How does a small antibody domain hold on to a surface that is greasy in one spot and charged in the next? The target is a DUF3710 domain-containing protein from Streptomycetaceae, and the site in question has several characters at once. A helix offers nonpolar side chains, including a tryptophan. Neighboring strands present glutamines alongside a phenylalanine, and the surrounding loops carry acidic residues, arginine and proline. A binder has to bury oily side chains against the oily parts without stranding charged or polar groups.

The binder is a nanobody, a single antibody domain that reaches its target mainly through three loops, CDR1, CDR2 and CDR3. Both the structures and the effects described here are computed by a prediction model, not measured, and real binding may differ.

The target sequence: MEVRLEVADNQAVAATFVQDGSQIQLQAFASTVANLWDDVRREIKEGLLRWASREAVEEIGSLGPELIVPRAGDGEALSFVGSDGPGWFLRGVFSGLAVTPGPARDKFENVFRSTIVVRGDRVLPERAPLVLRLPLDAQIRRR
The starting nanobody: EVQLVESGGGVVQPGGSLRLSCVASRIEIFIHNMAWYRQTPGNQRDWLATINFIGYLLYADSVKGRFTVSRDNAKNTVYLQMNSLRPEDTALYYCRDLDRSYWGQGTLVTVSS

The predicted pose of the binder on its target:
Amino acid sequence: MEVRLEVADNQAVAATFVQDGSQIQLQAFASTVANLWDDVRREIKEGLLRWASREAVEEIGSLGPELIVPRAGDGEALSFVGSDGPGWFLRGVFSGLAVTPGPARDKFENVFRSTIVVRGDRVLPERAPLVLRLPLDAQIRRR
Amino acid sequence: EVQLVESGGGVVQPGGSLRLSCVASRIEIFIHNMAWYRQTPGNQRDWLATINFIGYLLYADSVKGRFTVSRDNAKNTVYLQMNSLRPEDTALYYCRDLDRSYWGQGTLVTVSS
């Protein structure tokens, strides 16, 4: 499994894990509320309908509440998951075969569960990006 | 495949303004992290600004206060408003989808007296 880091201001602010044409992208954000994933999930669902005429389906998956976006026109299928922690929110976005249950999905779910959000005690604006600590067995590719 | 098309570049005098546009296809920009970069000949591309999918804005110190990144989700378009332009802002400007690590082809901005 390979990792692509997205860097802003010399800090990694997103990580994409890639295998066999499937991927999960991980991003973490500062949060002052206990349930930011609920708000973000609603915003994504409403925005897809409003601006892209794409409907999304809410389901409860192995990682909790999940937003599944079927393929439509040029838009690829996606699945969104999230996890709230003390002062932070972690988003995962699956694409490819990992959108649906199966062996490909299971590998990327383990990546999500194994990801450590580096929050610290700094005062940060709501939704400011946070640094991630990645699983040690991931192979890193910079782009 | 993601496609990004930048436009709005041109020639402007120092102190002038330009607005760059980046029209995206095959992605919905409001759920992607979108960024602007620029490149001068012989140098690497320099990061300028990011609008992340959650709406948070980030700016490089060199452009903070002069440049503003924004988006129009209905038009699937990211903008870079550039004010108080200086000769050192002369460069090829790129839009980037950070989630897919995909670049547009660039739009040229020339600031000269």

Residues are numbered sequentially along each chain, not by an antibody scheme. In the starting model, CDR1 covers the target's helix: Phe30 sits on Ile44, Gly47, Leu48 and Trp51, while Glu28 pairs with Arg54. CDR2 lies over Phe29, Val40 and the loop from Pro125 to Pro129. CDR3 brings charged side chains to Glu6, Gln25, Glu76 and Arg91. Each variant below is compared with the parent, meaning the best design so far.

What is the expected binding outcome of F30Y, a substitution in CDR1, relative to the parent? Likely impaired. Phe30 packs on the target's Ile44, Gly47, Leu48 and Trp51. Tyr30 keeps the last three and its side chain hydrogen-bonds to the backbone of Ile44, Gly47 and Leu48, but it no longer packs on Ile44. The added hydroxyl probably suits this oily patch less well, even with hydrogen bonds to show for it. The parent keeps Phe30.

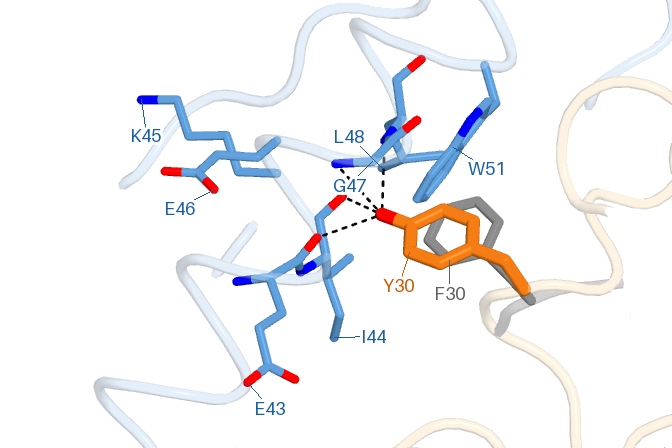
F30Y in close-up, with the old side chain in gray, the new one in orange and target residues including Ile44, Gly47, Leu48 and Trp51 in blue. Dashes in these pictures mark polar contacts in a single prediction; the text goes by what most predictions agree on, which may be fewer bonds.

True or false: the S101I variant, changed in CDR3, would outperform the parent in binding the target? False; the two are predicted to tie. Ser101 makes only glancing contact with the target's Arg4 and Arg143. Ile101 packs on Arg4, a modest gain in contact that seems to be worth little, perhaps because an arginine offers a nonpolar side chain only a partial match. The parent stays unchanged.

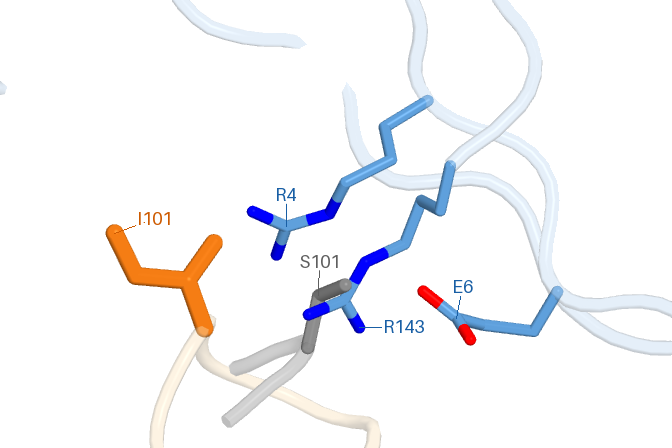
S101I in close-up, with the target's Arg4, Glu6 and Arg143.

Compare the I54L variant, altered in CDR2, with the parent: which is predicted to bind the target more tightly? The I54L variant. Ile54 packs on the target's Phe29, Val40 and Arg127, and its backbone hydrogen-bonds to Arg127. Leu54 packs on the same three residues, while that hydrogen bond is absent from the model. The contacts therefore don't explain the gain; a leucine of equal size but different shape may simply fit better. I54L is carried forward, and the parent now has Leu54.

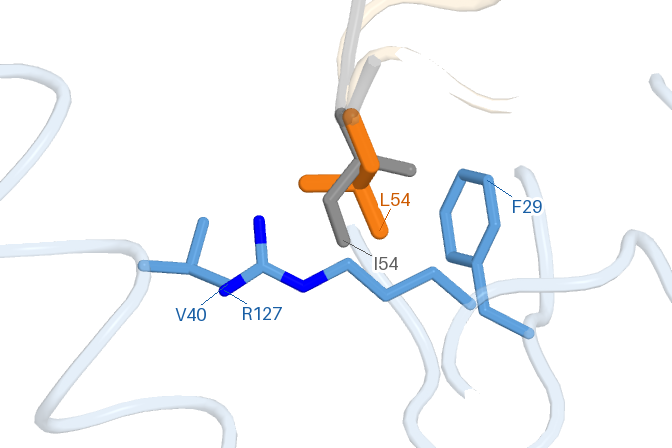
I54L in close-up, with the target's Phe29, Val40 and Arg127.

Were the binder to carry I31F, in CDR1, how would it be expected to fare against the parent? Likely worse. Ile31 packs on the target's Ile44 and Phe80, and its backbone hydrogen-bonds to Arg91. Phe31 keeps the hydrogen bond and Phe80, gives up Ile44, and picks up Leu48 and Leu78. More oily neighbors do not rescue it, which suggests that the bulkier ring is a poorer fit in this space. Ile31 stays.

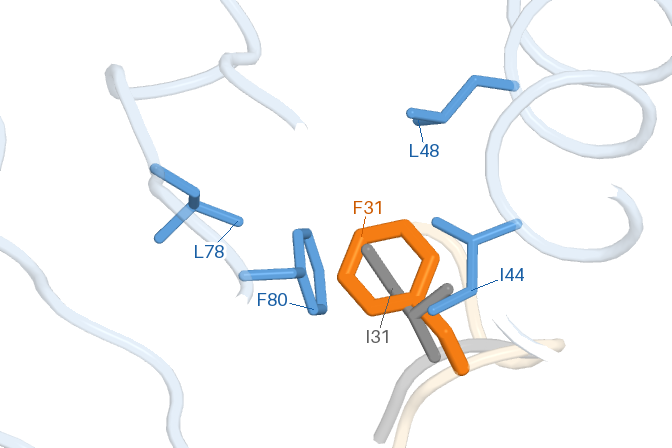
I31F in close-up, with the target's Ile44, Leu48, Leu78 and Phe80.

If the binder carried E28G, also in CDR1, would its predicted binding get stronger? No, it would weaken, and by a large margin. Glu28 packs on the target's Leu48 and Ala52 and forms a salt bridge with Arg54. Gly28 has no side chain to do either, and no lasting contact remains. The binder's neighboring Phe30 also loses its packing on Ile44. The likely cost is the missing charge pair and packing together, though this one variant cannot separate them. Glu28 stays in the parent.

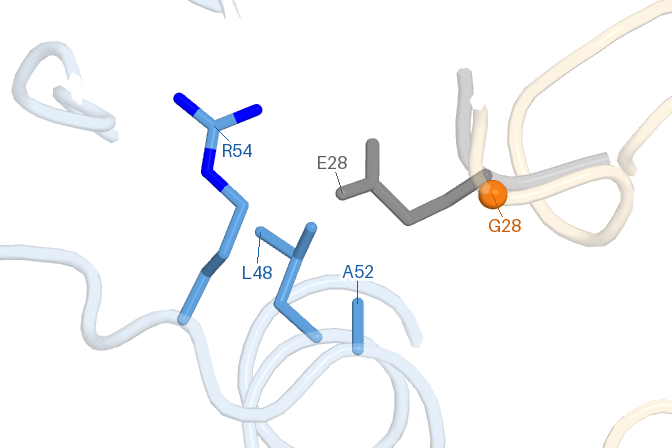
E28G in close-up, with the target's Leu48, Ala52 and Arg54.

What is the expected outcome of F30D, back at the CDR1 phenylalanine, relative to the parent? Likely impaired, and severely. Where Phe30 packs on Ile44, Gly47, Leu48 and Trp51, Asp30 only grazes the last three and misses Ile44. Around it, the binder's Ile31 gains packing on Leu48 but loses its backbone hydrogen bond to Arg91, and the binder's Ala74 moves onto Trp51. A small, negatively charged side chain is probably a bad match for a nonpolar patch. Phe30 remains.

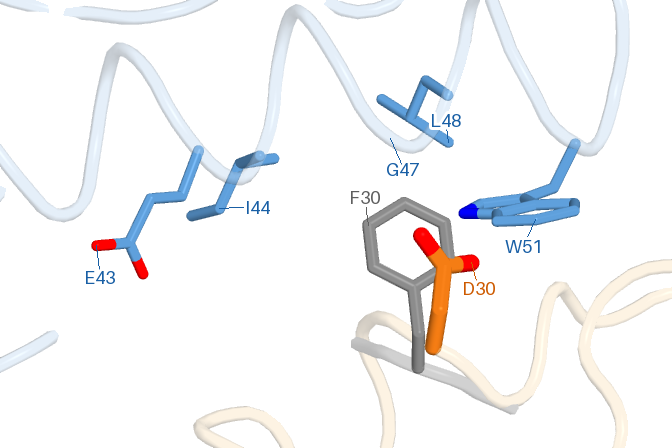
F30D in close-up, with the target's Glu43, Ile44, Gly47, Leu48 and Trp51.

True or false: the D99S variant, changed in CDR3, would be predicted to outperform the parent? False; a tie is expected. Asp99 hydrogen-bonds to and packs on the target's Gln25 and forms a salt bridge with Arg91. Ser99 loses the salt bridge but keeps a hydrogen bond to Gln25, and its backbone gains one to Gln23. The retained and added polar contacts may offset the lost charge pair. The parent keeps Asp99.

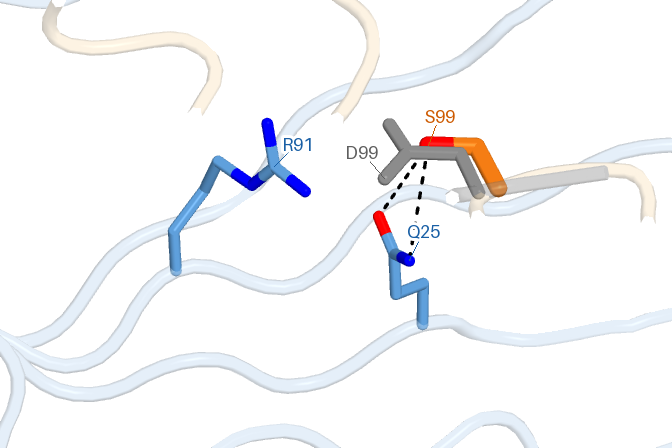
D99S in close-up, with the target's Gln25 and Arg91.

Compare the N52Y variant, in CDR2, with the parent: which is expected to bind more tightly? The N52Y variant. Asn52 has only slight contact with the target's Phe29, Arg127 and Pro129. Tyr52 packs on Phe29 and Pro129, although the binder's nearby Leu58 gives up its own packing on Pro129. A large aromatic side chain plausibly uses this nonpolar surface better than a short amide. N52Y is carried forward, so the parent now has Tyr52 and Leu54.

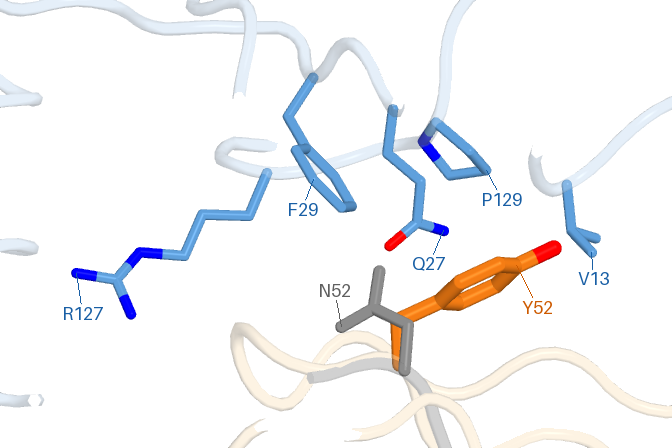
N52Y in close-up, with target residues including Gln27, Phe29, Arg127 and Pro129.

Were the binder to carry L98I, in CDR3, how would it be predicted to fare? Likely on par with the parent. Leu98 lightly touches the target's Glu6 and Gln25, whereas Ile98 packs on Glu6. Elsewhere, the binder's Tyr52 gains packing on Gln27 and its Arg100 gains a hydrogen bond to Ser95. The contacts look somewhat richer, yet no advantage is predicted, and they don't say why. Leu98 stays.

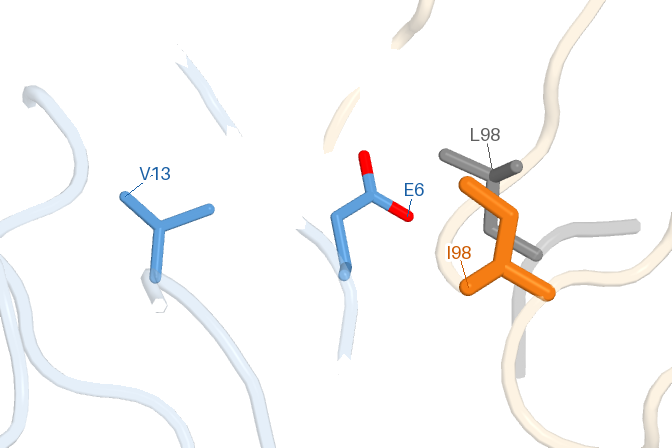
L98I in close-up, with the target's Glu6 and Val13.

If the binder carried L54Y, returning to CDR2, would its binding be expected to get stronger? No, it would weaken. Leu54 packs on the target's Phe29, Val40 and Arg127; Tyr54 keeps Phe29 and Arg127 but loses Val40. The larger, more polar side chain probably fits this pocket less well than a compact aliphatic one. The parent retains Leu54.

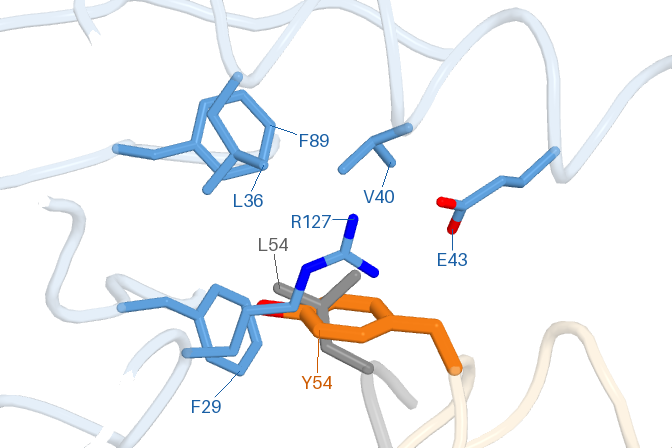
L54Y in close-up, with target residues including Phe29, Val40 and Arg127.

What is the expected binding outcome of R26K, at the start of CDR1, relative to the parent? Likely comparable. Arg26 packs on the target's Asp74 and forms a salt bridge with it. Lys26 still packs there, but the model no longer shows the salt bridge. Positive charge is kept near an acidic residue, which may be why little changes. Arg26 stays.

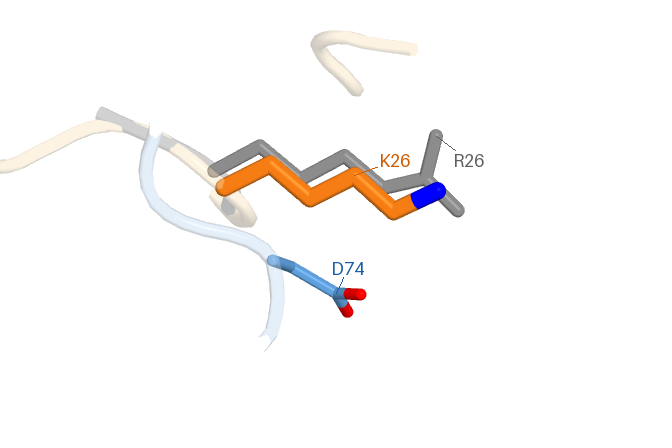
R26K in close-up, with the target's Asp74.

True or false: the F30I variant would be predicted to outperform the parent? False; it would underperform. Ile30 keeps the packing on Gly47, Leu48 and Trp51 that Phe30 has, but loses Ile44. Two gains, the binder's Ala74 packing on Trp51 and the backbone of its Asp99 hydrogen-bonding to Gln25, don't make up the difference. Isoleucine is nonpolar, so the shortfall more likely comes from its smaller size and lack of an aromatic ring. Phe30 holds its place.

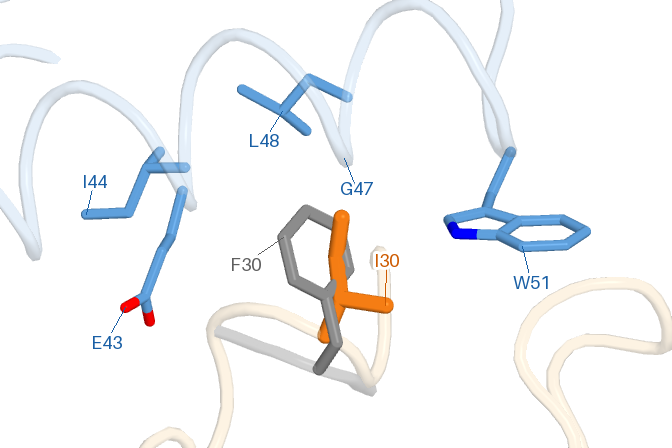
F30I in close-up, with the target's Glu43, Ile44, Gly47, Leu48 and Trp51.

Compare the F30N variant with the parent: which is predicted to bind the target more tightly? The parent. Asn30 packs on Gly47 and Trp51 but loses both Ile44 and Leu48, while the binder's Arg100 gains a hydrogen bond to Ser95. A short polar amide is likely a weak substitute for an aromatic ring against these nonpolar side chains. The parent is unchanged.

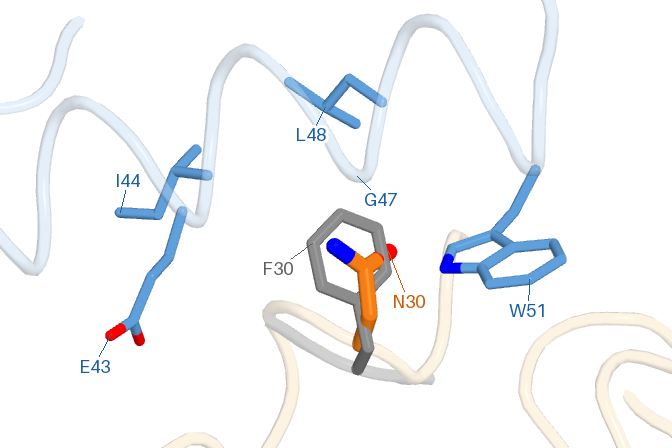
F30N in close-up, with the target's Glu43, Ile44, Gly47, Leu48 and Trp51.

Were the binder to carry R26L, how would it be expected to fare against the parent? Likely on par. Leu26 still packs on the target's Asp74, but cannot form the salt bridge that Arg26 makes. Since removing the charge altogether has no clear predicted cost, this pairing at the edge of CDR1 probably contributes little. Arg26 stays.

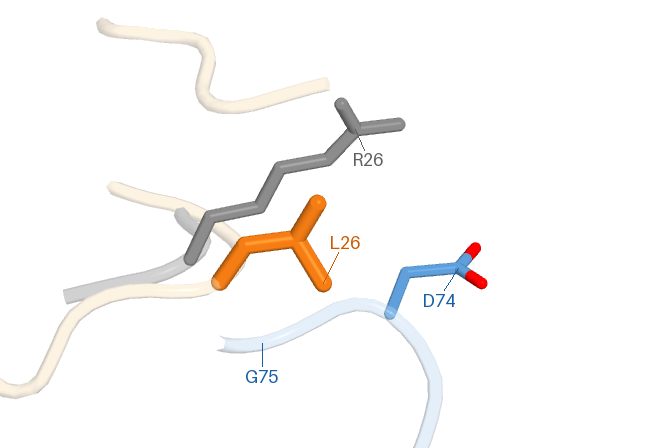
R26L in close-up, with the target's Asp74 and Gly75.

If the binder carried Y52R, in CDR2, would its predicted binding get stronger? Yes, it would. Tyr52 packs on the target's Phe29 and Pro129; Arg52 keeps Pro129 and exchanges Phe29 for Gln27. The binder's Leu58 packs on Pro129 again, and its Arg100 gains packing on and a hydrogen bond to Gln23. Arginine's long, polar side chain may suit the glutamine while still covering the proline, though the gains at neighboring residues could matter just as much. Y52R is carried forward.

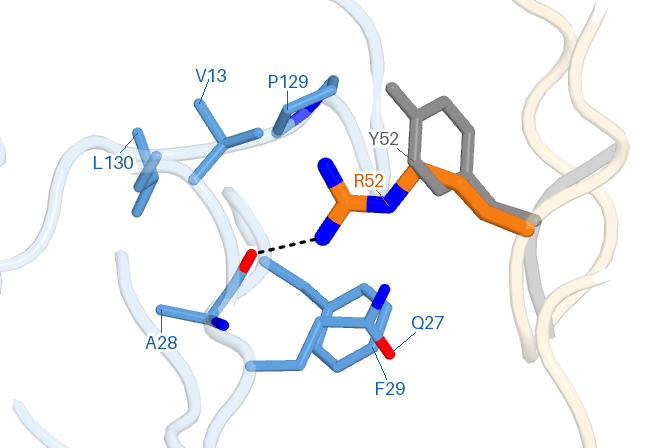
Y52R in close-up, with target residues including Gln27, Phe29 and Pro129.

That makes the best design the starting nanobody with two net changes, N52R and I54L, both in CDR2. It is predicted to bind far better than the starting design.

The final nanobody: EVQLVESGGGVVQPGGSLRLSCVASRIEIFIHNMAWYRQTPGNQRDWLATIRFLGYLLYADSVKGRFTVSRDNAKNTVYLQMNSLRPEDTALYYCRDLDRSYWGQGTLVTVSS

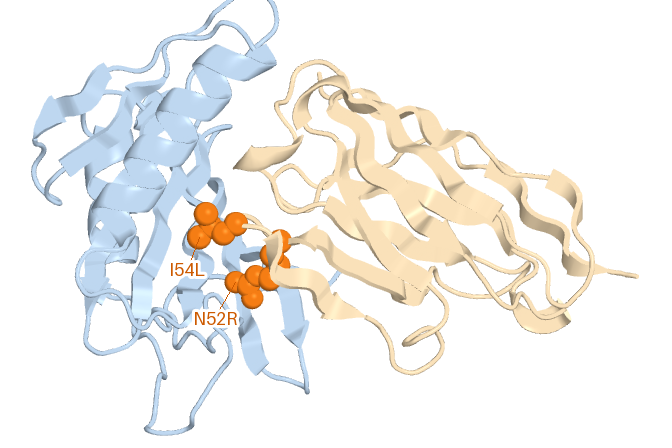
The whole final complex, with the target in pale blue, the binder in pale orange and the side chains that differ from the start as orange spheres.

What, then, does this target want from a binder? The predictions favor an aromatic, fully nonpolar side chain at position 30, facing the helix. Tyrosine, isoleucine, asparagine and aspartate all fall short there, all lose the packing on Ile44, and the charged aspartate does especially badly. Beside it, position 28 favors glutamate, which can pair with Arg54 and pack on Leu48 and Ala52; leaving it empty with glycine is costly. Position 31 favors isoleucine over the bulkier phenylalanine.

In CDR2, position 54 favors leucine over both isoleucine and tyrosine, so a nonpolar side chain of the right shape matters more than sheer size. Position 52 favors a long side chain that reaches Pro129: tyrosine is predicted to beat asparagine, and arginine to beat tyrosine.

Other positions look forgiving. Position 26 tolerates arginine, lysine or leucine beside Asp74, position 99 accepts aspartate or serine, and the single changes tested at 98 and 101 make little predicted difference. The thing to avoid is polarity, charge or lost bulk against the helix's nonpolar patch. A second caution is to count contacts as clues only, since an extra hydrogen bond or a new neighbor often comes with no predicted gain.